Researcher: The starting design is a 64-residue minibinder against a CBS domain-containing protein from unclassified Candidatus Omnitrophota.

Target, possibly one domain of the protein: MLAKKISALTAGDIMAKRVGKISQEVTIMEAIKELFVRNIGAMAVCNDKDEIVGIFTERDVLRRVVPESLNLEKVHVKEVMTIHPSTVTSGTSIFDVYHMMSGLNFRHVPVVDDNKLIGMISIKDIAKACMKFVEEHKND

Starting binder: SAEEDFALEMADIVLYIRISGNDDPDDFDDYMRKARAGTPSGQDERDWRKVNPQRKEVLEILLQ

How does it sit?

Modeller: Every structure and binding effect here is predicted, not measured. The binder's first helix lays Phe6 and Met10 on a hydrophobic patch around target Tyr98, Ile126 and Cys130. Its third helix gathers Val58, Ile61 and Leu62 around target Val134. In a loop, binder Asp23 forms salt bridges with target Lys124 and Lys128.

Researcher: What does I13M do in the first helix?

Modeller: It ranks higher and becomes the running best. Binder Ile13 touched target Ala127; methionine keeps that contact and reaches target Ile123, which binder Pro25 now also meets. A longer, flexible side chain probably covers this nonpolar surface better.

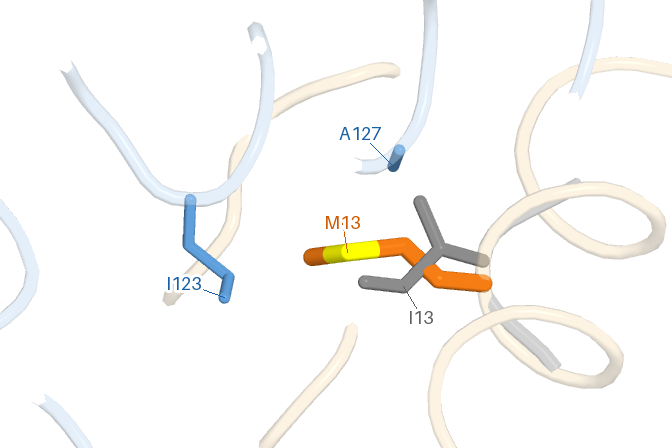
I13M beside target Ile123 and Ala127, with the old side chain gray, the new one orange and target residues blue. Here and below, any dashes link polar atoms that lie close in one sampled model; the discussion ignores those that don't recur across predictions.

Researcher: And F6T, in the same helix?

Modeller: That swap is expected to hurt, so Phe6 stays. Its ring lay against target Leu2, Ile6, Phe95, Tyr98, Ile126 and Cys130, whereas threonine retains only Phe95 and Tyr98, and the binder shifts. A small polar group seems unable to fill that space.

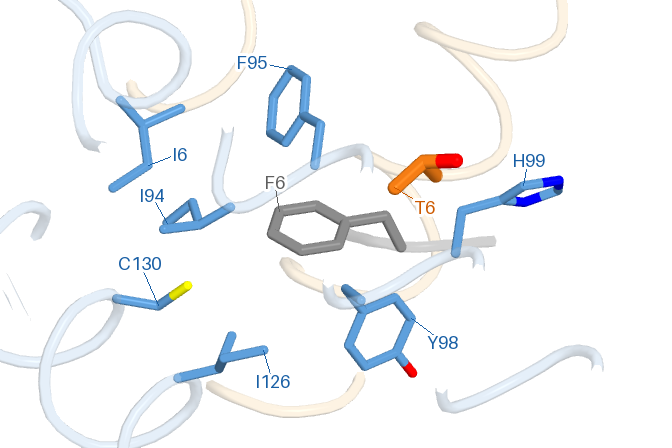
F6T among target Ile6, Ile94, Phe95, Tyr98, Ile126 and Cys130.

Researcher: What about E3Y, a turn earlier?

Modeller: It ranks about level with the running best and is not kept. Tyrosine holds on to target Phe95 and adds Ile6, but gives up target Met1 and Leu2, including a hydrogen bond to the Leu2 backbone. Binder Phe6 also loses some packing, so gains and losses may cancel.

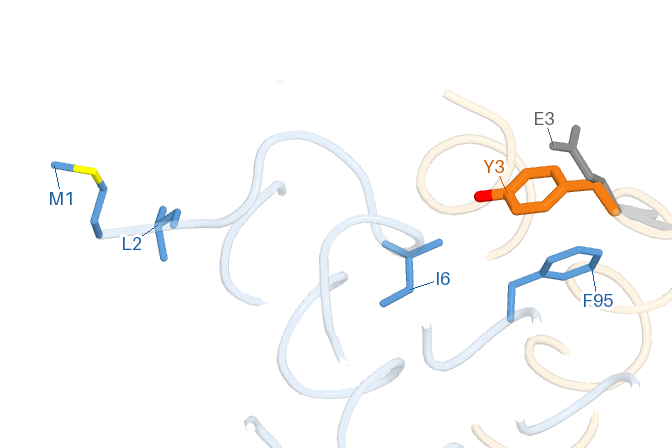
E3Y with target Met1, Leu2, Ile6 and Phe95.

Researcher: How does S1D+E9F+V58I+L63K fare?

Modeller: It scores above the running best, and all four swaps carry forward. In the first helix, Glu9 had a hydrogen bond to target Tyr98 and a salt bridge to target Arg107; Phe9 instead rests against target Tyr98 and Ile123. Binder Ile58 keeps target Val134, Lys63 lets go of target Leu2, and position 1 remains free. The added hydrophobic packing may help, but no swap is isolated.

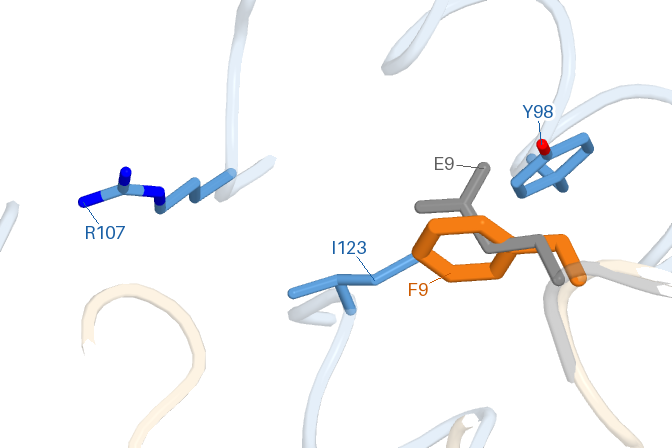
E9F with target Tyr98, Arg107 and Ile123.

Researcher: What happens with D12S in the first helix?

Modeller: It ranks far lower and is dropped. Binder Asp12 has no lasting target contact, yet with serine the binder cannot be reliably placed. The contacts don't explain this.

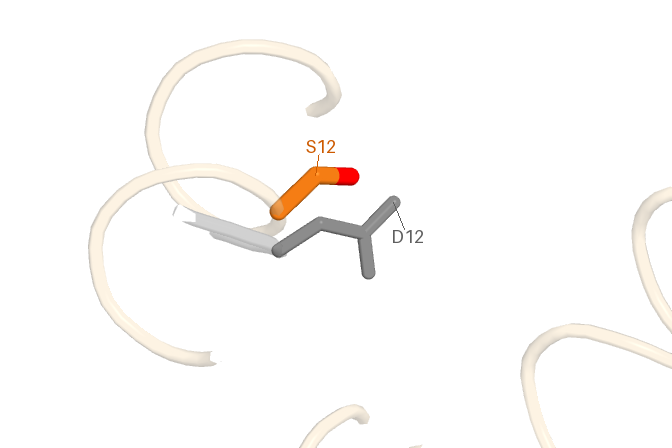
D12S, with no target residue near enough to draw.

Researcher: And A2Q+M10L+I17F, all along that helix?

Modeller: This round scores far below the running best, which stands. Binder Ala2 had touched target His99, Met10 the central patch, and Ile17 target Met131; now no dependable binding arrangement emerges. Branched leucine might fit the patch less well than methionine, though any of the swaps could be responsible.

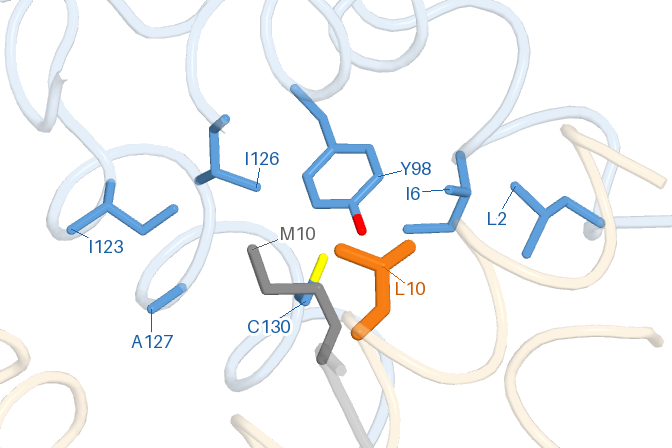
M10L amid target Tyr98, Ile123, Ile126, Ala127 and Cys130.

Researcher: What about F6I+M10F+D26Q+E57Q, spanning all three helices?

Modeller: It is expected to hurt greatly and is discarded. The binder's placement becomes uncertain. Both of its central hydrophobic residues change shape, and Asp26 loses the charge that paired with target Arg107, while Glu57 had only grazed target Lys138. Disrupted packing is plausible, but the effects cannot be separated.

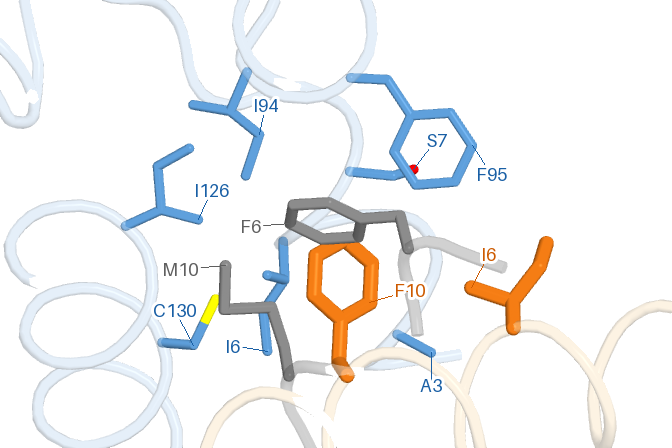
M10F and F6I near target Ile6, Ile94, Phe95, Ile126 and Cys130.

Researcher: How does Y16F compare?

Modeller: It ranks about the same, so Tyr16 remains. Neither ring at this first-helix position steadily touches the target, which may be why removing the hydroxyl matters little.

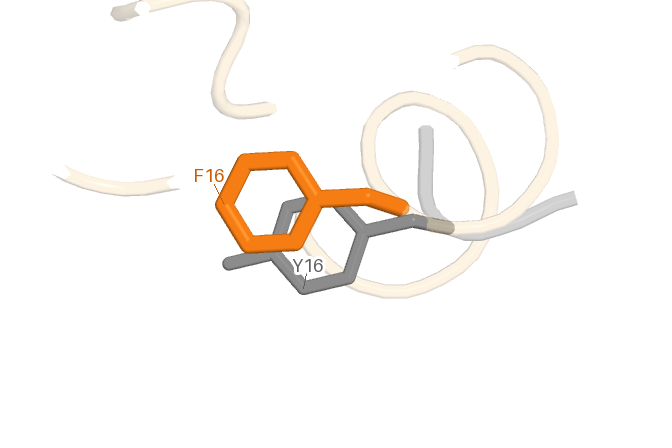
Y16F, with no target residue within drawing distance.

Researcher: And L62V, in the third helix?

Modeller: That ranks far lower, and Leu62 stays. Leucine nestled against target Ile6, Cys130 and Val134, while valine yields no trustworthy model of the complex. Shorter and less suited to helices, it may fail to fill this spot.

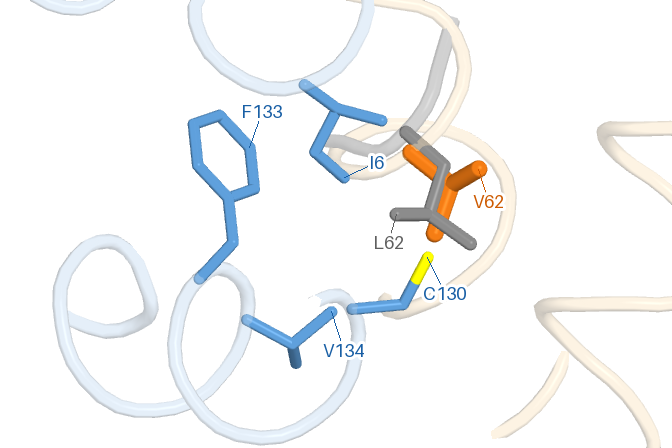
L62V with target Ile6, Cys130, Phe133 and Val134.

Researcher: What comes of I17Y+D23E+I61T+Q64W?

Modeller: It scores far below the running best and is set aside. No reliable placement remains from which to read new contacts. Binder Ile61 had covered target Phe133, Val134, His137 and Lys138, and threonine offers less nonpolar surface. Lengthening binder Asp23 could also disturb its salt bridges, and the new rings add bulk, so the cause stays open.

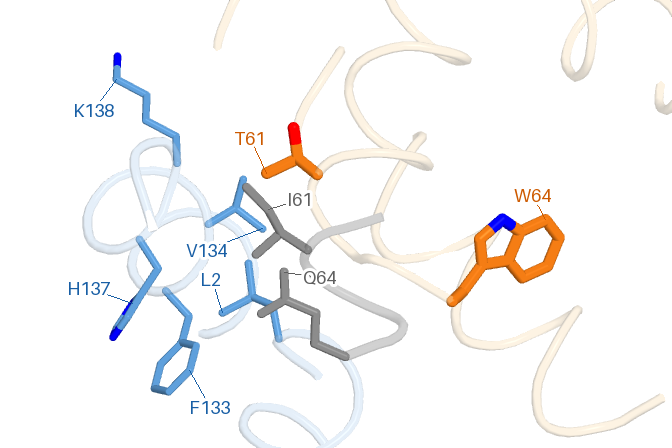
I61T and Q64W with target Leu2, Phe133, Val134, His137 and Lys138.

Researcher: And F6L+E57S+I61R?

Modeller: The combination is expected to hurt badly, so nothing changes. How it would dock is unclear. It removes the binder ring lying against target Phe95 and Tyr98, and puts a positive charge where Ile61 met target Val134 and Lys138. Either could be costly, though neither is tested alone.

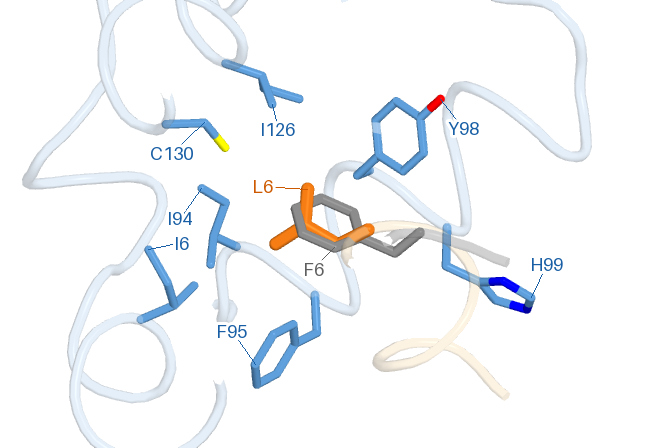
F6L among target Ile94, Phe95, Tyr98, Ile126 and Cys130.

Researcher: How about A2Q+V14T+I17T in the first helix?

Modeller: It ranks lower and is not adopted. Binder Gln2 keeps target His99 and adds Phe95. Both threonines still touch target Met131, but position 14 loses target Cys130, and binder Met10 loses target Ile123. Hydroxyl groups may suit this greasy surface poorly, though the swaps are judged together.

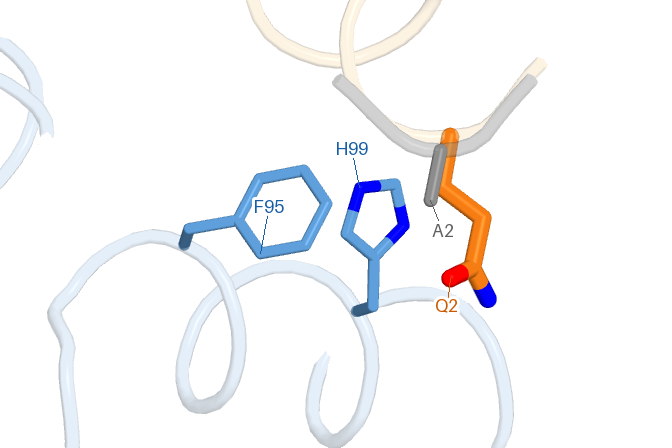
A2Q beside target Phe95 and His99.

Researcher: What does I17E+Y31W+A37N do?

Modeller: It is expected to help and becomes the running best. Binder Glu17 leaves target Met131, and the second-helix positions 31 and 37 make no steady target contact before or after. Meanwhile, binder Glu3 gains target Ala3, Lys4 and Ser7, as Ala2 loses target His99 and Phe9 loses target Ile123. These mixed changes don't clearly explain the gain.

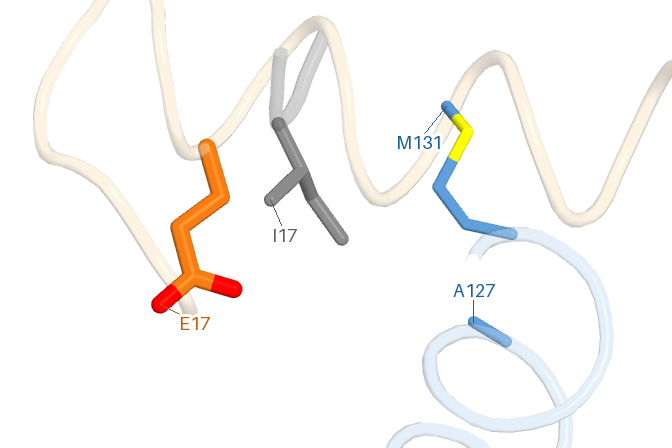
I17E near target Ala127 and Met131.

Researcher: What about L62Y?

Modeller: It scores far below the running best, so leucine is retained. Binder Leu62 now contacts target Ala3 and Val134, with a backbone hydrogen bond to Ala3; tyrosine leaves the complex without a credible arrangement. Since smaller valine also fared badly, this site probably favors leucine's size and shape.

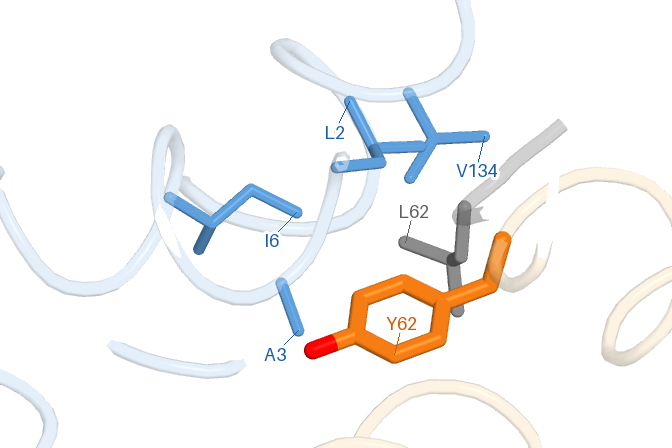
L62Y with target Leu2, Ala3, Ile6 and Val134.

Researcher: And E4I, early in the first helix?

Modeller: It ranks higher and is carried forward. Binder Glu4 touched target Ala3, and isoleucine adds target Met1. A nonpolar side chain likely matches these nonpolar neighbors better than a carboxylate does.

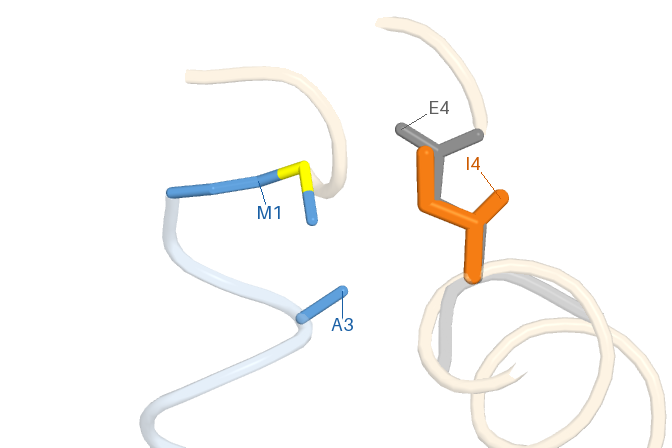
E4I beside target Met1 and Ala3.

Researcher: How does V14F fare, farther along that helix?

Modeller: It scores below the running best, so Val14 stays. Valine met target Ala127 and Met131, whereas phenylalanine meets Lys128 and Met131. Binder Leu15 loses target Met131, and the salt bridges from binder Arg18 to target Glu135 and binder Glu57 to target Lys138 disappear. The larger ring may push its neighbors out of position.

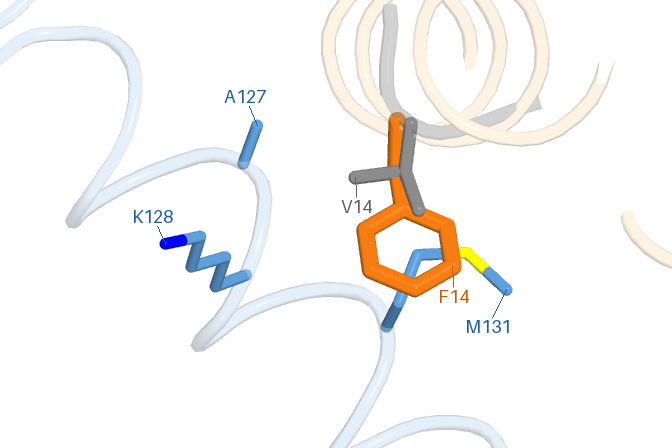
V14F with target Ala127, Lys128 and Met131.

Researcher: Which design is best overall?

Modeller: The one carrying S1D+E4I+E9F+I13M+I17E+Y31W+A37N+V58I+L63K. It ranks far higher than the start, and its interface is predicted with confidence.

Its sequence is: DAEIDFALFMADMVLYERISGNDDPDDFDDWMRKARNGTPSGQDERDWRKVNPQRKEILEILKQ

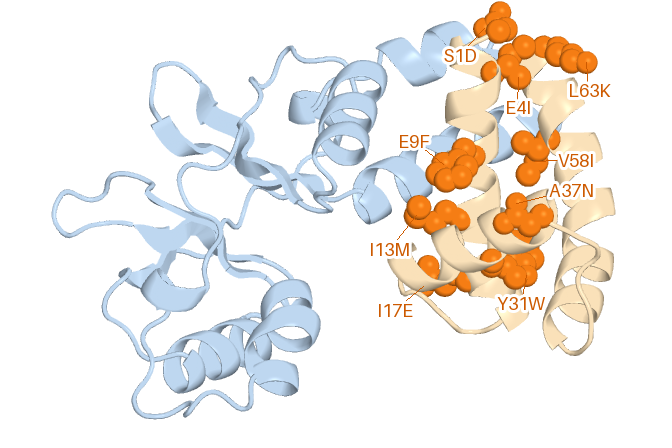
The final complex, with the target pale blue, the binder pale orange and side chains that differ from the start as orange spheres.

Researcher: So what does this target want from a binder?

Modeller: The predictions favor a hydrophobic first-helix face, with aromatic Phe6 and flexible Met10 over target Tyr98, Ile126 and Cys130. Around them, they favor nonpolar Ile4 by target Met1, long Met13 by target Ile123 and Ala127, and compact Val14 by target Met131. Binder Phe9 adds a ring against target Tyr98, while aliphatic Ile58, Ile61 and Leu62 surround target Val134. Support for binder positions 9, 10, 58 and 61 comes only from combined swaps.

At the edges, the best model pairs opposite charges: binder Asp23 with target Lys124, Asp26 with target Arg59, Arg63 and Arg107, Arg18 with target Glu135, and Glu57 with target Lys138. In the binder, the predictions argue against a small polar residue at 6, a bulky ring at 14, valine or tyrosine at 62, and serine in place of Asp12, even though that residue makes no steady contact with the target.